# Mutating a minibinder against arsenate reductase

The target is arsenate reductase from Pseudomonadota: MSLTIYHNPKCSKSRATLAIIREAGIEPTIVEYLNTPLTVAEIKRLLMESELSPFDAIRKEVDVYQQYIANQTLTDDEIIELIATYPALLNRPFVSGPKGAKLCRPPELVKALL

The starting binder is a helical miniprotein: NNHQSAAGSRRTLRLVRRAKRFIARIEAKGLVKSQRAKRLVVKLVVVIGKAERRVAAGRNTRRIVRKLKRVWRQLKAAV

In silico complex, binder last:
Amino acid sequence: MSLTIYHNPKCSKSRATLAIIREAGIEPTIVEYLNTPLTVAEIKRLLMESELSPFDAIRKEVDVYQQYIANQTLTDDEIIELIATYPALLNRPFVSGPKGAKLCRPPELVKALL
Amino acid sequence: NNHQSAAGSRRTLRLVRRAKRFIARIEAKGLVKSQRAKRLVVKLVVVIGKAERRVAAGRNTRRIVRKLKRVWRQLKAAV
Repeated sequence: MSLTIYHNPKCSKSRATLAIIREAGIEPTIVEYLNTPLTVAEIKRLLMESELSPFDAIRKEVDVYQQYIANQTLTDDEIIELIATYPALLNRPFVSGPKGAKLCRPPELVKALL
Repeated sequence: NNHQSAAGSRRTLRLVRRAKRFIARIEAKGLVKSQRAKRLVVKLVVVIGKAERRVAAGRNTRRIVRKLKRVWRQLKAAV
């Protein structure tokens, strides 16, 4: 079984999700998306497989959200482009695998992908 | 084909830096007031990001540079 976790090691939910995967005996591919930003195509696939709109997949506490998103209506594509430009806008952790993808908040949601 | 020369890439990135400085300036001066100006700033930020990614991929930027200049001109008129 091949899982990928889009990981931020500074995020407690991301660390907890990784621990659940490892406790199940799986070593996932770890993508530190803040260091290796996702492409637009990768973001679209991740959101489609997670069944999330781009707006539901962003962090609202970051400056980019307040500056560009909070006070106006953007298209889904515009939000995806902003995520590709400002990776910190993407909420975390996403996990993808053969059974689909999920934004694992809370971390226990990852169990559906195991 | 979609290849871009090193000189073309450098020209594109110089334009991108100038556009970013313009955005920073008009935001600092409080000039982004109307809804149209706010939408155009996002549109320009998006086009800048696309241009940067095309440069990084070694792809031609002629079309995206044309769009960047057009959106930038519209923003200048809106602030």

The target site includes Gln67, Tyr68, Glu78, Glu81, Leu82 and Thr85 in helices, and Asn71, Gln72, Leu74 and Tyr86 in loops. The binder meets it with Glu27 from helix 1 and one face of helix 2.

Structures and effects alike come from comparing computed models, and nothing is measured. Each design mutates the reference, meaning the best binder so far.

## E27L and Q35I

Q: How are E27L and Q35I predicted to affect complex formation?

A: They strongly disfavour it in the model, and no reliable pose emerges. Binder Glu27 hydrogen-bonds to target Gln67 and Tyr68, while Gln35 in helix 2 grazes target Asn71 and Gln72. Neither new side chain can hydrogen-bond, which may explain the loss.

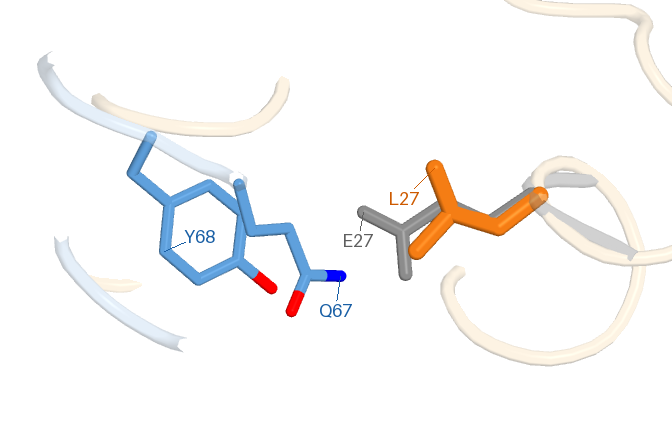
E27L laid onto the reference pose near Gln67 and Tyr68, with the old side chain gray, the new one orange and target residues blue. These views use one predicted model apiece and draw its polar contacts as dashes; the discussion ignores those that don't recur across predictions.

## V42L and V46S

Q: Is the binder predicted to be worse than the reference after V42L and V46S?

A: Yes, it is expected to bind far worse. In helix 2, Leu42 keeps target Tyr68 but trades Leu74 for Leu82, and Ser46 only brushes target Glu81, where valine packs. The pose shifts, breaking the salt bridge from binder Arg39 to target Glu78. Enlarging one side chain while shrinking another probably spoils the fit.

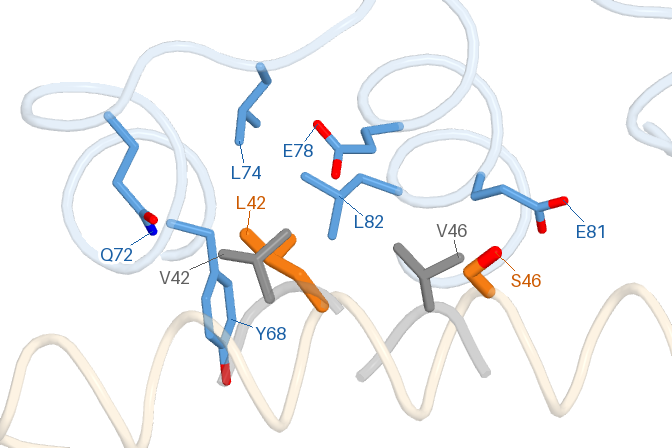
V42L and V46S with target Tyr68, Gln72, Leu74, Glu78, Glu81 and Leu82.

## V41H and V42E

Q: Could V41H and V42E weaken the interaction?

A: Yes, they are predicted to weaken it greatly, leaving no dependable pose. Both helix 2 valines rest on target Tyr68, and Val42 also meets Leu74. Burying polar or charged groups on this hydrophobic patch is probably costly.

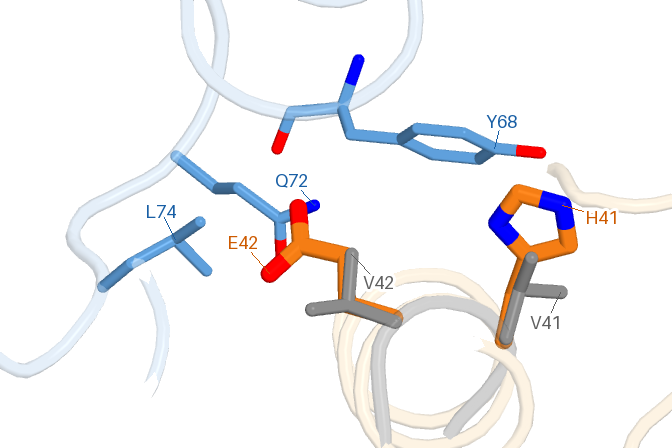
V41H and V42E laid onto the reference pose by target Tyr68, Gln72 and Leu74.

## E27V and V46R

Q: What do E27V and V46R do to predicted complex formation?

A: It is heavily disfavoured, and the binder's placement is uncertain. Valine cannot make Glu27's hydrogen bonds to target Gln67 and Tyr68. Arginine might complement target Glu81, but it is much longer than the valine packed there. Either mutation could be responsible.

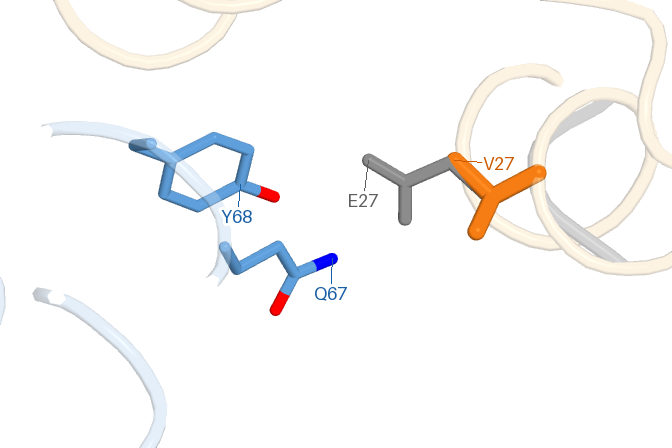
E27V laid onto the reference pose beside target Gln67 and Tyr68.

## E27V and V46I

Q: Do E27V and V46I make a worse binder in the model?

A: Yes, far worse binding is predicted. Binder Ile46 extends its packing from target Glu81 to Glu78 and Leu82, but Val27 merely skims target Tyr68. Binder Arg39 and Lys50 lose their salt bridges to target Glu78 and Glu81. The extra packing apparently cannot repay the lost polar contacts.

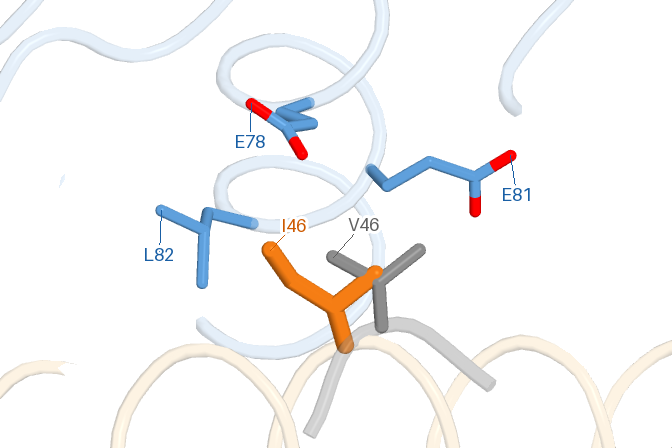
V46I with target Glu78, Glu81 and Leu82.

## N60S

Q: Could N60S weaken the interaction?

A: Unlikely; it is predicted to stay similar. Neither small polar residue in this binder loop makes lasting contact with the target. The starting binder remains the reference.

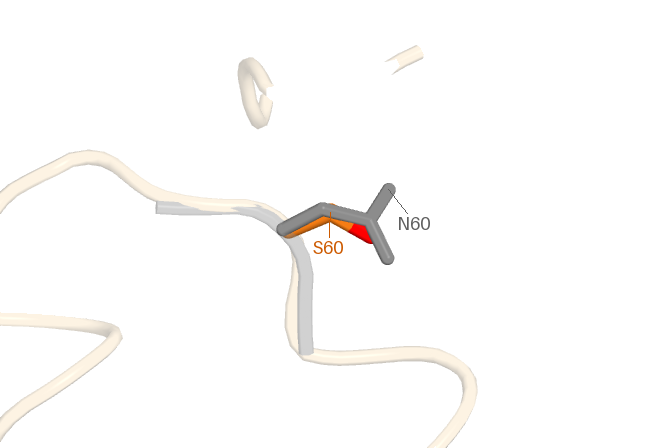
N60S, with no target residue near enough to draw.

## E27D and V42A

Q: What outcome is predicted for complex formation after E27D and V42A?

A: It is strongly disfavoured, with no trustworthy pose. Aspartate keeps binder Glu27's charge but may fall short of target Gln67 and Tyr68. Alanine offers less surface than Val42 to target Tyr68 and Leu74. Lost reach at either position could matter.

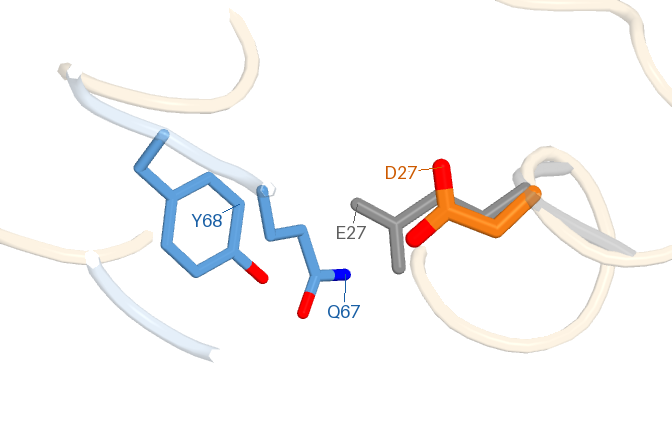
E27D laid onto the reference pose near target Gln67 and Tyr68.

## K38H and V46S

Q: Is the binder expected to be worse after K38H and V46S?

A: Yes, it is predicted to bind much worse, and the model cannot place it confidently. Lys38 in helix 2 only glances off target Gln72, whereas Val46 packs against target Glu81. Both designs containing the small, polar Ser46 fare badly, which casts suspicion on it without isolating it.

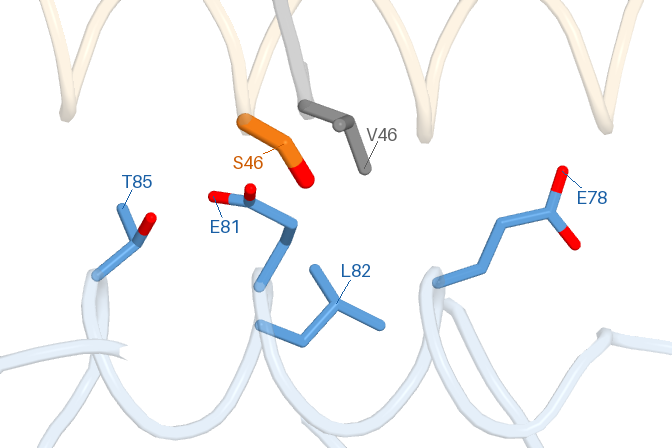
V46S with target Glu78, Glu81, Leu82 and Thr85.

## Q4N and K50R

Q: Could Q4N and K50R weaken the interaction?

A: Unlikely; they are predicted to strengthen it, and this design becomes the reference. Binder loop position 4 has no persistent target contact either way. Arg50 in helix 2 keeps lysine's packing and salt bridge with target Glu81. Binder Val46 gains packing on target Glu78 and Leu82, and binder Arg53 on target Ala84, suggesting a closer-seated helix.

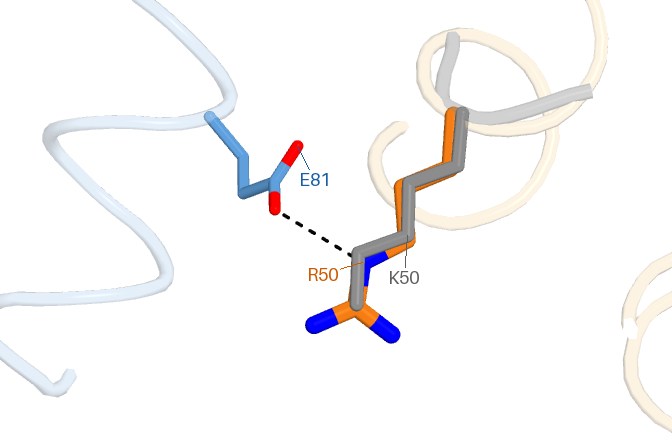
K50R beside target Glu81.

## V47A

Q: How does V47A affect predicted complex formation?

A: It is favoured, so Ala47 joins the reference. Neither residue at this helix 2 position steadily touches the target, so contacts do not explain the gain. Alanine's greater helix propensity may help.

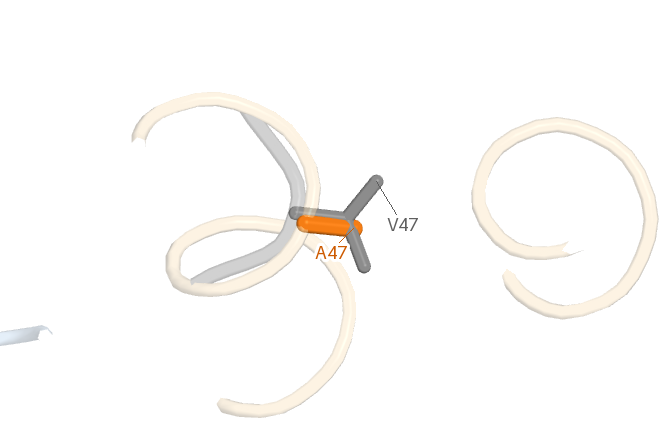
V47A, with no target residue within drawing range.

## R50K

Q: Is the binder predicted to be worse after R50K?

A: Yes, it is expected to bind worse, so Arg50 stays. Binder Lys50 still packs on target Glu81 but loses the salt bridge. This reversal isolates arginine's benefit: its broad guanidinium group may engage the carboxylate more readily, although lysine manages that bridge in the starting binder.

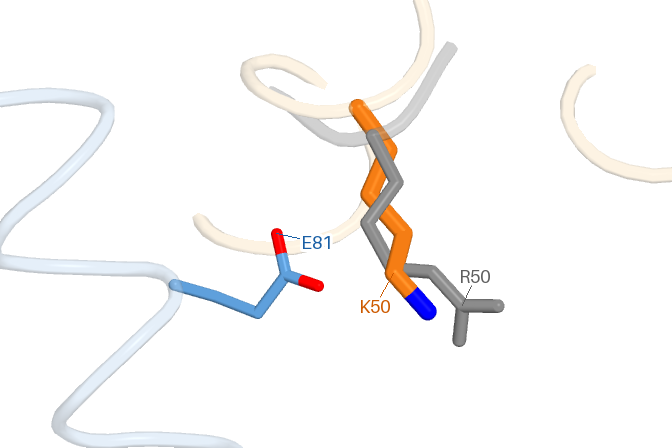
R50K beside target Glu81.

## I23M and I26L

Q: Could I23M and I26L weaken the interaction?

A: Unlikely; the prediction is about the same, and neither is kept. In helix 1, Met23 gives up isoleucine's faint touch on target Tyr68, and position 26 has no regular target contact. Both swaps preserve hydrophobic character.

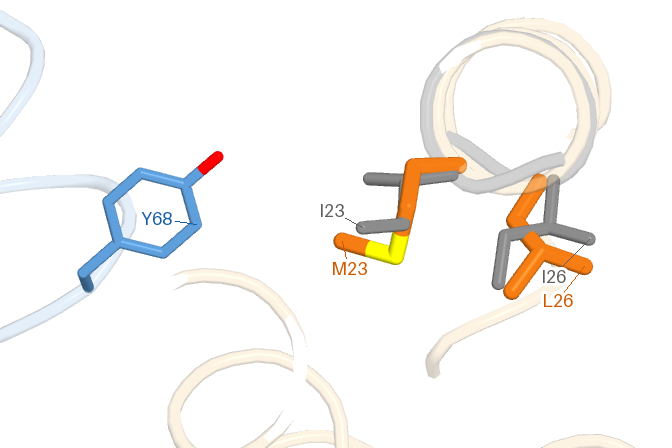
I23M and I26L with target Tyr68.

## A56E and K76R

Q: What is the predicted effect of A56E and K76R on complex formation?

A: It is favoured, and both enter the reference. Neither position 56 in helix 2 nor 76 in helix 3 holds a target contact, so the cause is unclear. Elsewhere, binder Glu27 exchanges its hydrogen bond to target Gln67 for one to Tyr86, and binder Val32's backbone takes up Gln67. Binder Val45 leaves target Tyr68 and Tyr86.

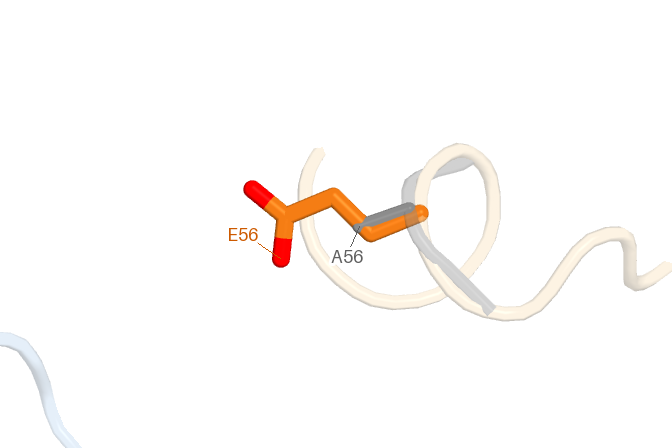
A56E, with the earlier binder laid onto the new pose and no target residue near enough to draw.

## V41D and R53K

Q: Do V41D and R53K give a worse binder in the model?

A: Yes, far worse binding is predicted, without a credible pose. In helix 2, aspartate puts a charge where Val41 packs on target Tyr68. Lysine keeps Arg53's charge but may not reproduce its packing on target Val40 and salt bridge to Glu81. Their shares of the loss cannot be separated.

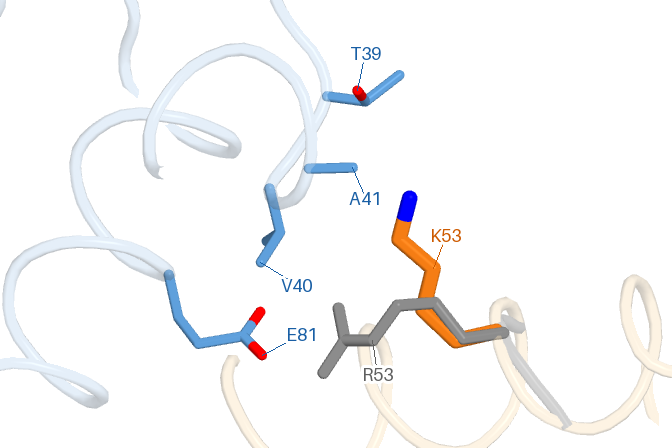
R53K laid onto the reference pose near target Thr39, Val40, Ala41 and Glu81.

## V46R

Q: Could V46R weaken the interaction?

A: Yes, it is predicted to weaken it. Binder Val46 packs on target Glu78 and Glu81, while arginine keeps only Glu81 and forms no salt bridge. Despite the acidic neighbours, this spot seems to suit compact packing better than positive charge.

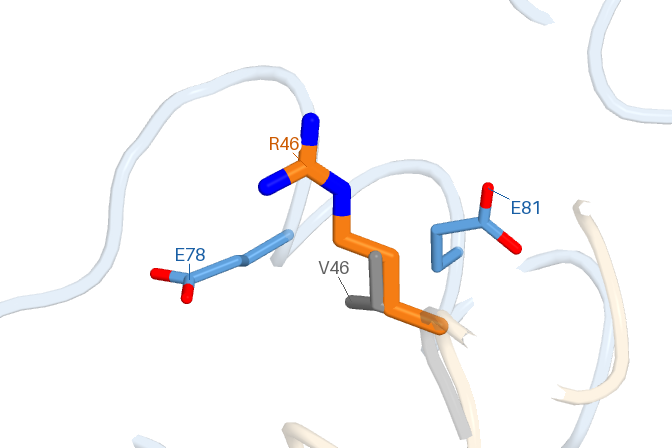
V46R with target Glu78 and Glu81.

## I26L

Q: What does I26L alone do to complex formation?

A: It is predicted to leave it essentially unaffected, and the reference stands. Neither isomer at this helix 1 position keeps contact with the target.

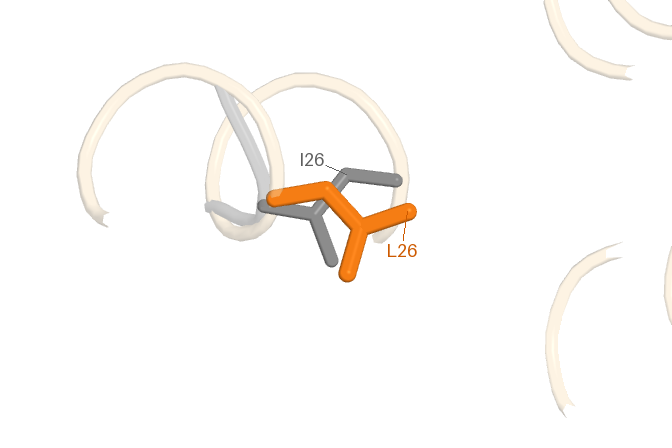
I26L, with no target residue close enough to show.

## The resulting binder

The best design overall carries Q4N, V47A, K50R, A56E and K76R: NNHNSAAGSRRTLRLVRRAKRFIARIEAKGLVKSQRAKRLVVKLVVAIGRAERRVEAGRNTRRIVRKLKRVWRQLRAAV

It has a confidently modelled interface and is predicted to bind far better than the starting binder.

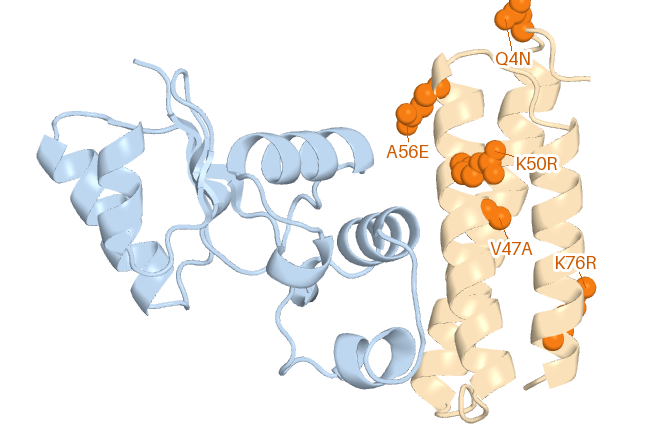
The final complex, with the target pale blue, the binder pale orange and side chains that differ from the start as orange spheres.

## What this target wants

The predictions favor compact hydrophobic side chains along binder helix 2: Val41 and Val42 on target Tyr68, with Val42 also reaching Leu74 and Leu82, and Val45 and Val46 against target Glu81.

Around that core they favor binder Glu27 hydrogen-bonding to target Tyr68 and Tyr86, and salt bridges from binder Arg39 and Arg53 to target Glu78 and Glu81. Arginine is preferred over lysine at binder position 50, although it has no steady contact in the final model. Away from the interface, alanine is favored at 47.

They argue against replacing binder Glu27, putting polar or charged residues at 41, 42 or 46, and resizing Val42. Of these warnings, only the one against Arg46 rests on a single mutation; the others are inferred from pairs.